A binder for this site on a bacterial glutaredoxin family protein had to cover two tryptophans and several aliphatic side chains while also satisfying the acidic groups and glutamine amides beside them. Burying nonpolar surface is generally favorable, but polar groups stripped of water need new partners. The binder was a nanobody, and its variants were ranked one at a time against the best so far, called the parent. All structures and effects on binding were computed, not measured.

Target sequence: MLKVYAWNVCPHCKKTVDWLQTHKIPFQYLEIEEQPQEVIQQVIDANGGVDWVVPTLEYNGQWRKGQVFDPIRLEADLREWKLI

Starting nanobody: QVQLQESGGGLVQAGGSLRLSCAASGRIPIIAFMGWYRQAPGKEREFVATISHRGRTDYADSVKGRFTISRDNAKNTVYLQMNSLKPEDTAVYYCAADIVLEPSEDYFPTFRRYWGQGTQVTVSS

Modelled complex:
């Protein structure tokens, strides 16, 4: 299941979620403030080991680090993961 | 710049209690998490407890039921109540805070973990 680590006030997180919903891609929304520290550390590691950045995506152990919403790049990355 | 200042450490007998405090000062937008880590001599720094901006807590297994973390968002202060202390709890305790980096025109949230200087807790047998 695609996981979306997000912060509810983040504009790029909202755009990413809206895009996934419009394209009917199943995902689990994970509010970053509600995650245990072990999970926060995984997000930190996916973003280079110092900072945590949202939105960050995970699928089957593969991570997509936090970045500005770009629908062309998001679509390409999800095609690589065979989610579309 | 953000500064974290711990207080409340000291020497205590096994079975005793201590309360640590950590206040964040400076230009502080939103602190997503505040927490405590500890480091004993010759060991790596280990997680103790965190509390989110909304009050959600997480604890290391070794301290569950003995330690309680709490937070005063108005004062940007986190507390750690440590009860039933054991010699194994002896360490330098560090406050940590995950704080939003400065916004920009194309803002997306990046959070930096800031650390305090540490406060010594020593539990004698």
């Amino acid at each position: 299941m695609l996981k979306v680590y997000a912060w509810n006030v983040c504009p790029h997180c909202k755009k990413t979620v809206d895009w996934l919903q419009t394209h009917k891609i199943p995902f689990q929304y994970l509010e970053i403030e509600e995650q245990p520290q072990e999970v926060i550390q995984q997000v930190i590691d996916a973003n280079g080991g110092v900072d945590w950045v949202v939105p960050t995506l995970e699928y089957n152990g593969q991570w997509r680090k936090g970045q500005v919403f770009d629908p062309i790049r998001l679509e390409a990355d999800l095609r690589e993961w065979k989610l579309i | 710049q953000v500064q974290l200042q711990e207080s409340g450490g000291g020497l205590v007998q096994a079975g005793g209690s201590l309360r640590l405090s950590c206040a964040a000062s400076g230009r502080i937008p939103i602190i997503a998490f505040m927490g405590w880590y500890r480091q004993a001599p010759g060991k790596e720094r280990e997680f103790v407890a965190t509390i989110s901006h909304r009050g959600r807590t997480d604890y290391a297994d070794s301290v569950k039921g003995r330690f309680t973390i709490s937070r005063d968002n108005a004062k940007n202060t986190v507390y750690l109540q440590m009860n039933s202390l054991k010699p194994e709890d002896t360490a330098v305790y560090y406050c940590a805070a995950d704080i939003v980096l400065e916004p920009s025109e194309d803002y997306f949230p990046t959070f930096r973990r800031y650390w305090g200087q540490g406060t010594q807790v020593t539990v004698s047998s």

Residues are numbered sequentially along each chain, not by an antibody scheme. In the starting model, the nanobody's CDR3 loop lay across target Trp7, Trp52 and Val53. CDR1 reached target Trp7, Glu33 and Ile40, while CDR2 and two framework residues met the target's stretch from Glu33 to Gln37.

## Valine at 56

Valine in place of Arg56 in CDR2 gave a better predicted binder, which became the parent. The arginine had rested against target Glu34 and hydrogen-bonded to its backbone, whereas valine only grazed Glu33 and Glu34. These reduced contacts did not explain the gain, although a short side chain may cost less to immobilize than a long, flexible one.

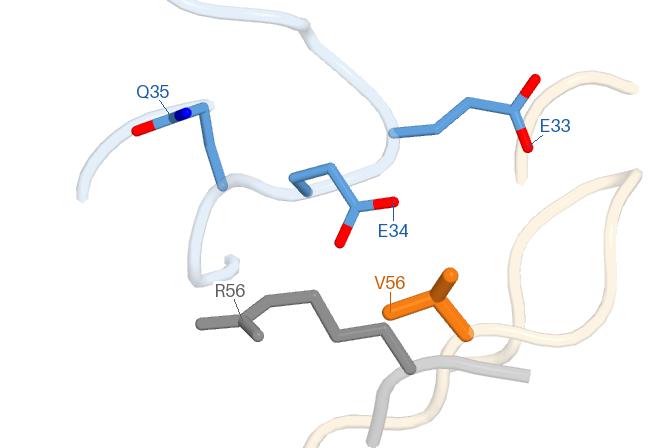
Valine (orange) in place of binder Arg56 (gray), with target Glu33, Glu34 and Gln35 in blue. Throughout, dashed lines are the polar contacts of just the one model drawn; the description keeps to bonds found in a majority of the models.

## Asparagine at 58

With asparagine in place of Asp58 in CDR2, the modelled interaction got much weaker. The aspartate had lain against target Pro36 and hydrogen-bonded to the backbone of Gln37, and the mutant could not be placed reliably. The two side chains are similar in size, so the charged carboxylate, a stronger acceptor for a backbone NH, probably mattered.

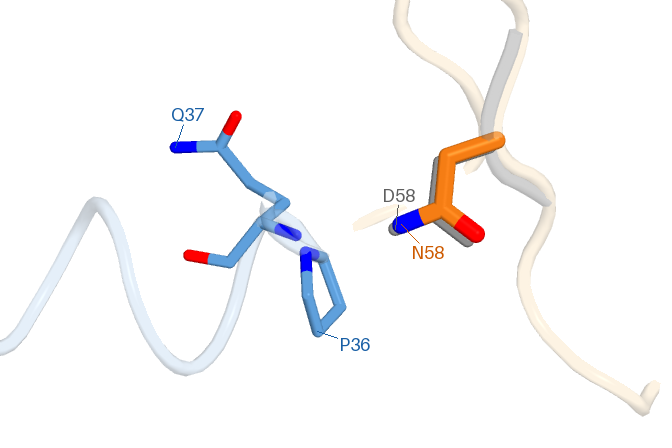
Asparagine in place of Asp58, overlaid on the parent's pose near target Pro36 and Gln37.

## Leucine at 113

Leucine in place of Arg113 in CDR3 made a far poorer predicted binder. In the parent, arginine formed a hydrogen bond with Gln41 on a target helix. Leucine is shorter and has no polar group to offer that amide, and no dependable binding geometry emerged.

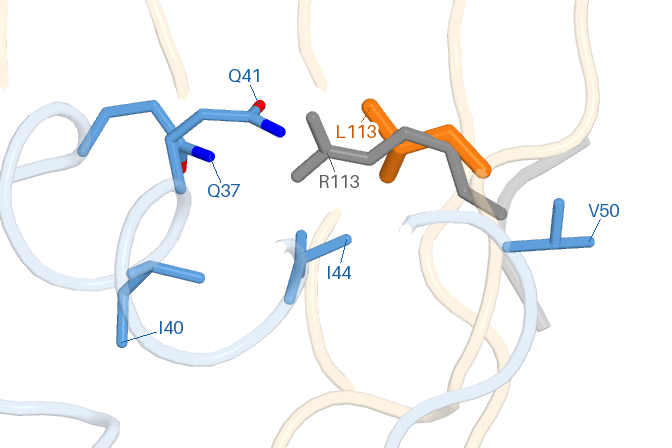
Leucine in place of Arg113, set on the parent's pose beside target Gln37, Ile40, Gln41 and Ile44.

## Tyrosine at 113

Tyrosine in place of the binder's Arg113 also weakened the modelled interaction greatly, leaving the complex uncertain. Tyrosine can donate a hydrogen bond, but its rigid, neutral ring apparently could not stand in for the flexible, charged side chain that had reached target Gln41.

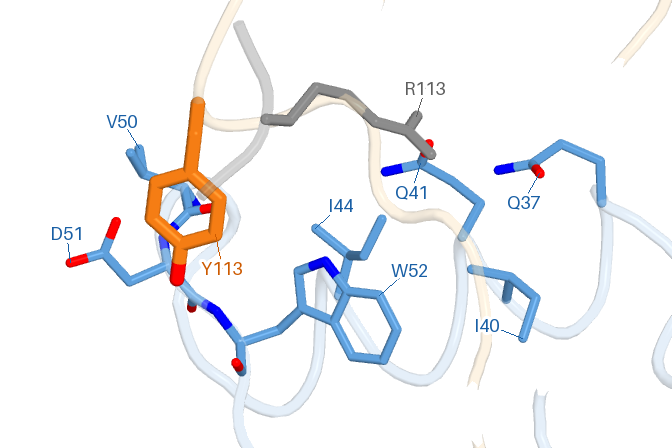
Tyrosine in place of Arg113, overlaid on the parent's pose near target Gln37, Gln41 and Trp52.

## Serine at 54

The mutant with serine in place of Arg54 in CDR2 was a poorer predicted binder. Arginine had met target Glu33 through packing, a salt bridge and a backbone hydrogen bond. Serine kept the backbone bond and added one from its hydroxyl, which seemingly did not repay the lost charge pairing and surface contact.

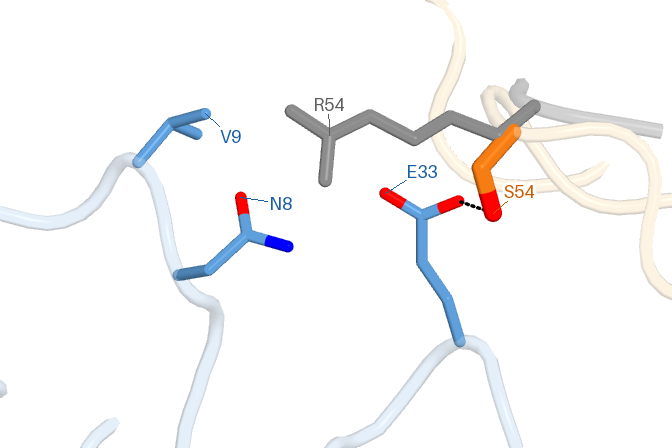
Serine in place of Arg54, with target Asn8, Val9 and Glu33.

## Tyrosine at 30 and leucine at 100

Tyrosine in place of Ile30 in CDR1, together with leucine in place of Val100 in CDR3, strengthened the modelled interaction. Isoleucine had touched only target Trp7. Tyrosine kept that contact and also lay against Glu33 and hydrogen-bonded to it, a plausible fit for a spot where an indole adjoins a carboxylate. Leucine merely brushed Trp7, against which valine had packed.

Elsewhere, binder Ala32 gained contacts with target Glu33 and Trp52, binder Ser52 bonded to the Glu33 backbone, and binder Arg113 lost its bond to target Gln41. Neither mutation could be credited alone, and both joined Val56 in the new parent.

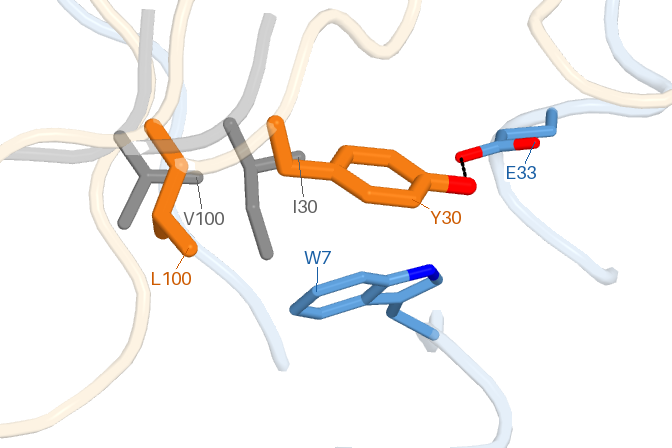
Tyrosine in place of Ile30 and leucine in place of Val100, with target Trp7 and Glu33.

## Histidine at 113

Histidine in place of Arg113 produced a much poorer predicted binder. In this parent the arginine hydrogen-bonded to target Gln37. Histidine is polar but shorter and mostly uncharged, so it may have failed to span the gap, though the model was too uncertain to show this.

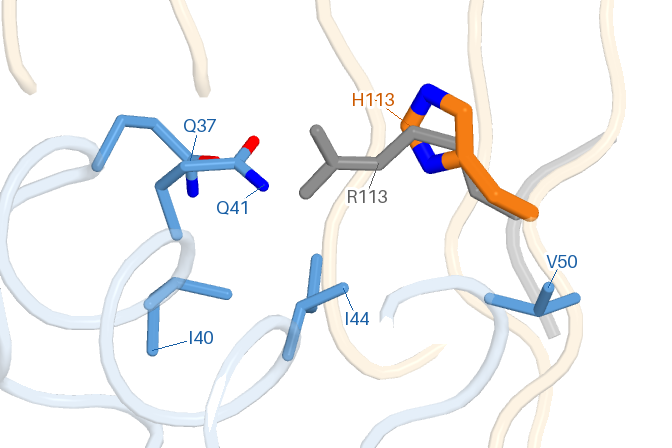
Histidine in place of Arg113, superimposed on the parent's pose near target Gln37, Ile40 and Gln41.

## Isoleucine at 56 and leucine at 111

The modelled interaction became far weaker with isoleucine in place of Val56 and leucine in place of Phe111. The binder's valine had touched target Glu34, while its CDR3 phenylalanine sat against target Trp7 and Trp52 and paired backbone to backbone with Trp52. The mutant had no trustworthy placement. Losing an aromatic ring beside both indoles was a plausible cause, but the effect of isoleucine could not be separated out.

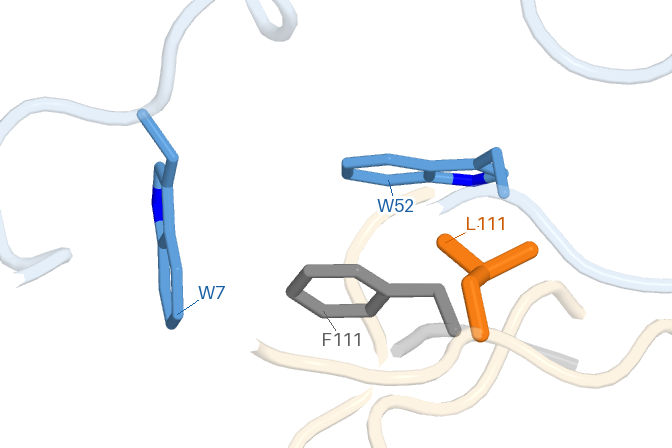
Leucine in place of Phe111, with target Trp7 and Trp52.

## Phenylalanine at 30 and serine at 54

Phenylalanine in place of Tyr30, combined with serine in place of Arg54, gave a poorer predicted binder. Phenylalanine stayed on target Trp7 but, lacking the hydroxyl, no longer engaged Glu33. Arginine had leaned on Glu33 and formed a salt bridge with target Glu34, whereas serine offered only hydrogen bonds to Glu33.

Binder His53 gained a backbone bond to Glu33, while binder Ala32 and Phe108 lost touch with target Glu33 and His12, respectively. Serine had already been unfavorable alone, so the cost of removing the hydroxyl remained unclear.

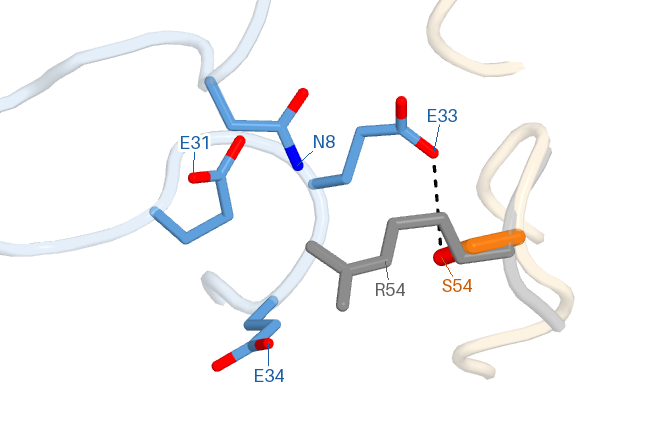
Serine in place of Arg54, with target Asn8, Glu31, Glu33 and Glu34.

## Leucine at 50

Leucine in place of Thr50 in CDR2 sharply weakened the modelled interaction. Threonine had sat against target Gln37, which binder Tyr37, Phe47, Asp58 and Arg113 also engaged. A larger, wholly nonpolar side chain may have crowded that glutamine, but there was no reliable structure to confirm it.

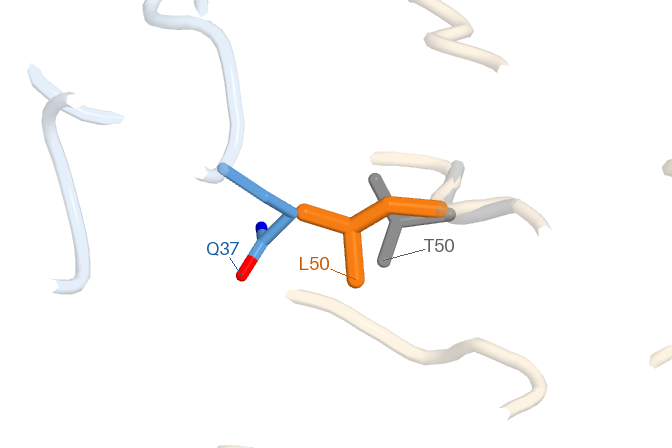
Leucine in place of Thr50, overlaid on the parent's pose beside target Gln37.

## Arginine at 30 and histidine at 33

With arginine in place of Tyr30 and histidine in place of Phe33, the nanobody was a far poorer predicted binder, and its position on the target was unresolved. The tyrosine had bridged target Trp7 and Glu33, and the phenylalanine had covered target Glu33, Ile40 and Trp52. Both mutations made CDR1 more polar where it faced hydrophobic side chains, and either could have been responsible.

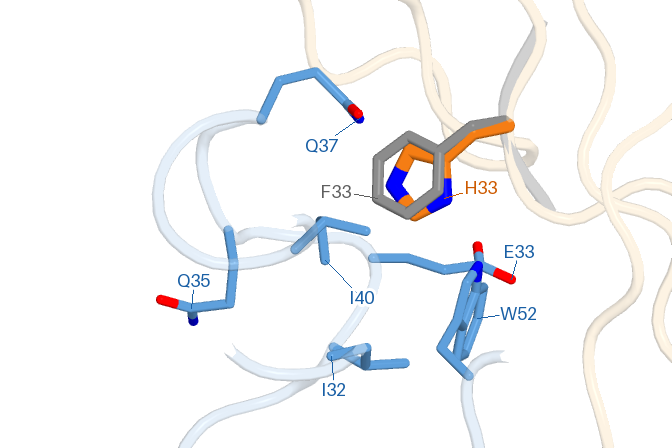
Histidine in place of Phe33, set on the parent's pose among target Glu33, Gln37, Ile40 and Trp52.

## Methionine at 30

Methionine in place of Tyr30 made the modelled interaction much weaker. It still touched target Trp7 but gave up both the packing and the hydrogen bond with Glu33. Binder Ala32 also lost Glu33, and binder Pro109 lost target Val54. This single mutation suggested that hydrophobic contact with Trp7 was not enough to replace tyrosine. The milder setback of the phenylalanine-containing mutant hinted that the ring itself also counted.

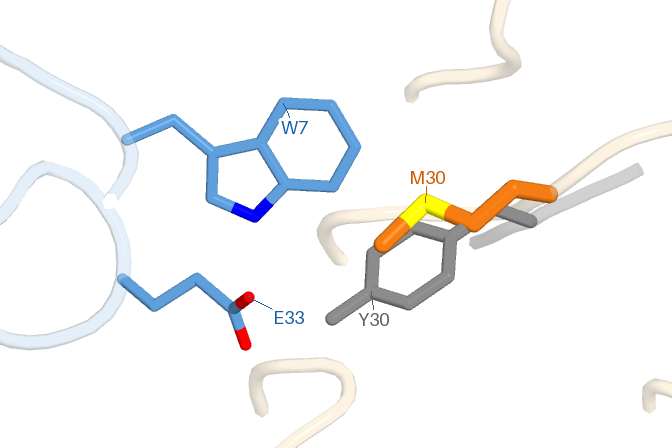
Methionine in place of Tyr30, with target Trp7 and Glu33.

## Serine at 113

Serine in place of Arg113 yielded a much poorer predicted binder, with no well-defined complex. Its hydroxyl sits close to the backbone, probably too far from target Gln37 to replace arginine's hydrogen bond. Because so small a residue also fared badly, crowding alone was unlikely to explain the losses here.

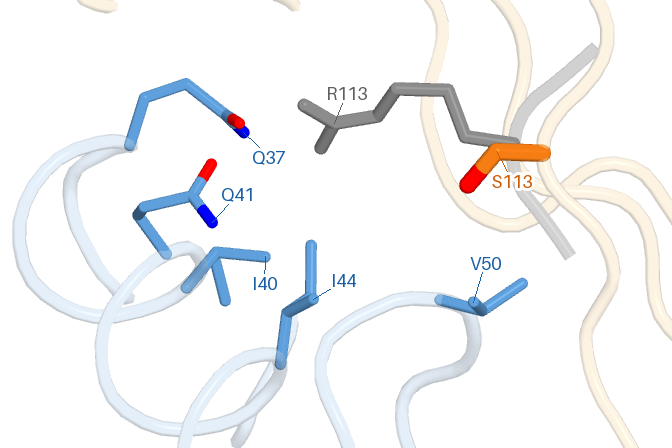
Serine in place of Arg113, overlaid on the parent's pose near target Gln37, Gln41 and Val50.

## Tyrosine at 32

The modelled interaction weakened greatly with tyrosine in place of Ala32 in CDR1. Alanine had fitted against target Glu33 and Trp52. The mutant could not be positioned with any certainty, possibly because a space that suited a methyl group had no room for a phenol ring.

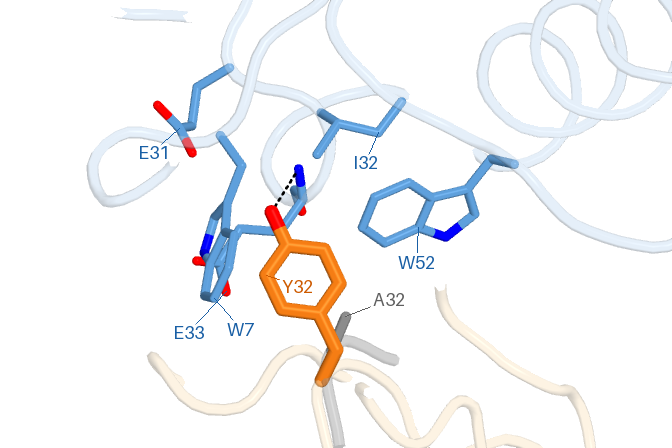
Tyrosine in place of Ala32, superimposed on the parent's pose among target Trp7, Glu33 and Trp52.

## Methionine at 113

The mutant carrying methionine in place of Arg113 was a far poorer predicted binder and lacked a credible binding mode. Methionine is long and flexible but cannot donate the hydrogen bond that arginine made with target Gln37. Together with the other replacements, this suggested a need for reach combined with a charged, hydrogen-donating tip.

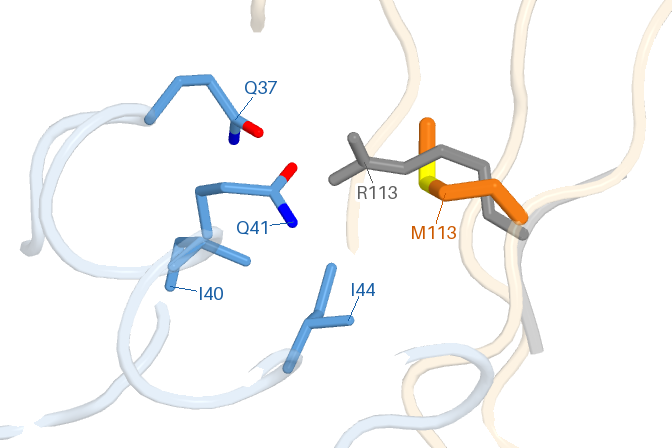
Methionine in place of Arg113, set on the parent's pose near target Gln37, Ile40, Gln41 and Ile44.

## Asparagine at 30 and tyrosine at 111

Asparagine in place of Tyr30 and tyrosine in place of Phe111 together left the modelled interaction much weaker and its geometry in doubt. The first removed the ring that had spanned target Trp7 and Glu33. The second added a hydroxyl where phenylalanine had nestled against target Trp7 and Trp52, perhaps without space or a partner for it. Their separate contributions were unknown.

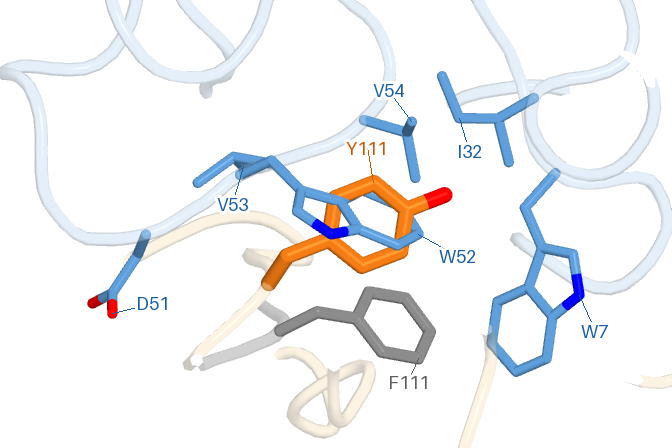
Tyrosine in place of Phe111, overlaid on the parent's pose among target Trp7, Ile32, Trp52 and Val54.

## Proline at 108

Proline in place of Phe108 in CDR3 gave a far better predicted binder and was kept. Proline touched the same target residues as phenylalanine had, namely His12, Val53, Gln67 and Val68, so the contacts did not account for the gain. Its compact ring may have fitted this patch more closely, or its restricted backbone may have helped shape the loop alongside binder Pro109.

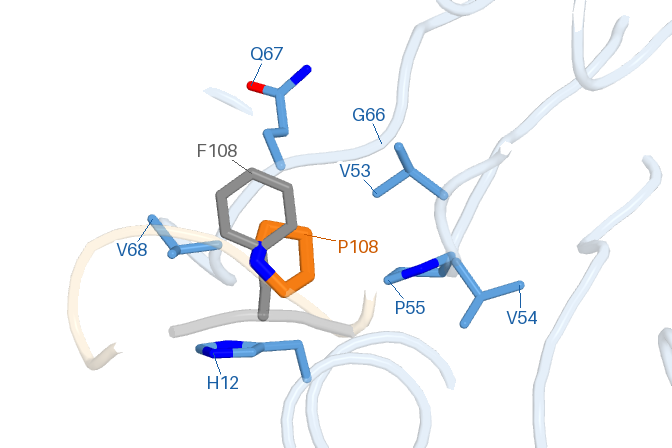
Proline in place of Phe108, with target His12, Val53, Gln67 and Val68.

## The resulting design

The best design overall carried tyrosine in place of Ile30, valine in place of Arg56, leucine in place of Val100 and proline in place of Phe108. It was a far better predicted binder than the starting nanobody, and its interface was modelled with confidence.

Final sequence: QVQLQESGGGLVQAGGSLRLSCAASGRIPYIAFMGWYRQAPGKEREFVATISHRGVTDYADSVKGRFTISRDNAKNTVYLQMNSLKPEDTAVYYCAADILLEPSEDYPPTFRRYWGQGTQVTVSS

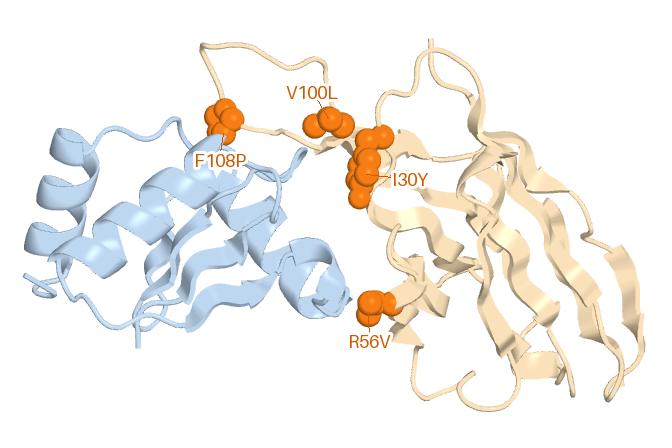
The whole final complex, with the target in pale blue, the binder in pale orange and the side chains that differ from the start as orange spheres.

## What the predictions favored

Over the target's tryptophans, the predictions favored aromatic binder residues: Tyr30 linking Trp7 to Glu33, Phe33 against Trp52 and Ile40, and Phe111 against both indoles, although the phenylalanines were changed only in double mutants. In CDR3 they preferred proline at 108, next to backbone hydrogen bonds from binder Pro109 and Phe111 to target Val54 and Trp52.

Along the polar part of the site, they favored specific partners. Binder Arg54 paired with target Glu33 and Glu34, while binder Asp58 and Arg113 hydrogen-bonded to target Gln37. Binder Arg112 formed a salt bridge with target Asp51 but was never varied. Small side chains suited the binder at Ala32, Thr50 and Val56, and the preference for valine over arginine showed that a nearby acid did not always call for a positive charge.

The changes to avoid, according to these predictions, were added bulk at binder positions 32 and 50, loss of charge at 54, 58 or 113, and replacement of the tyrosine at 30.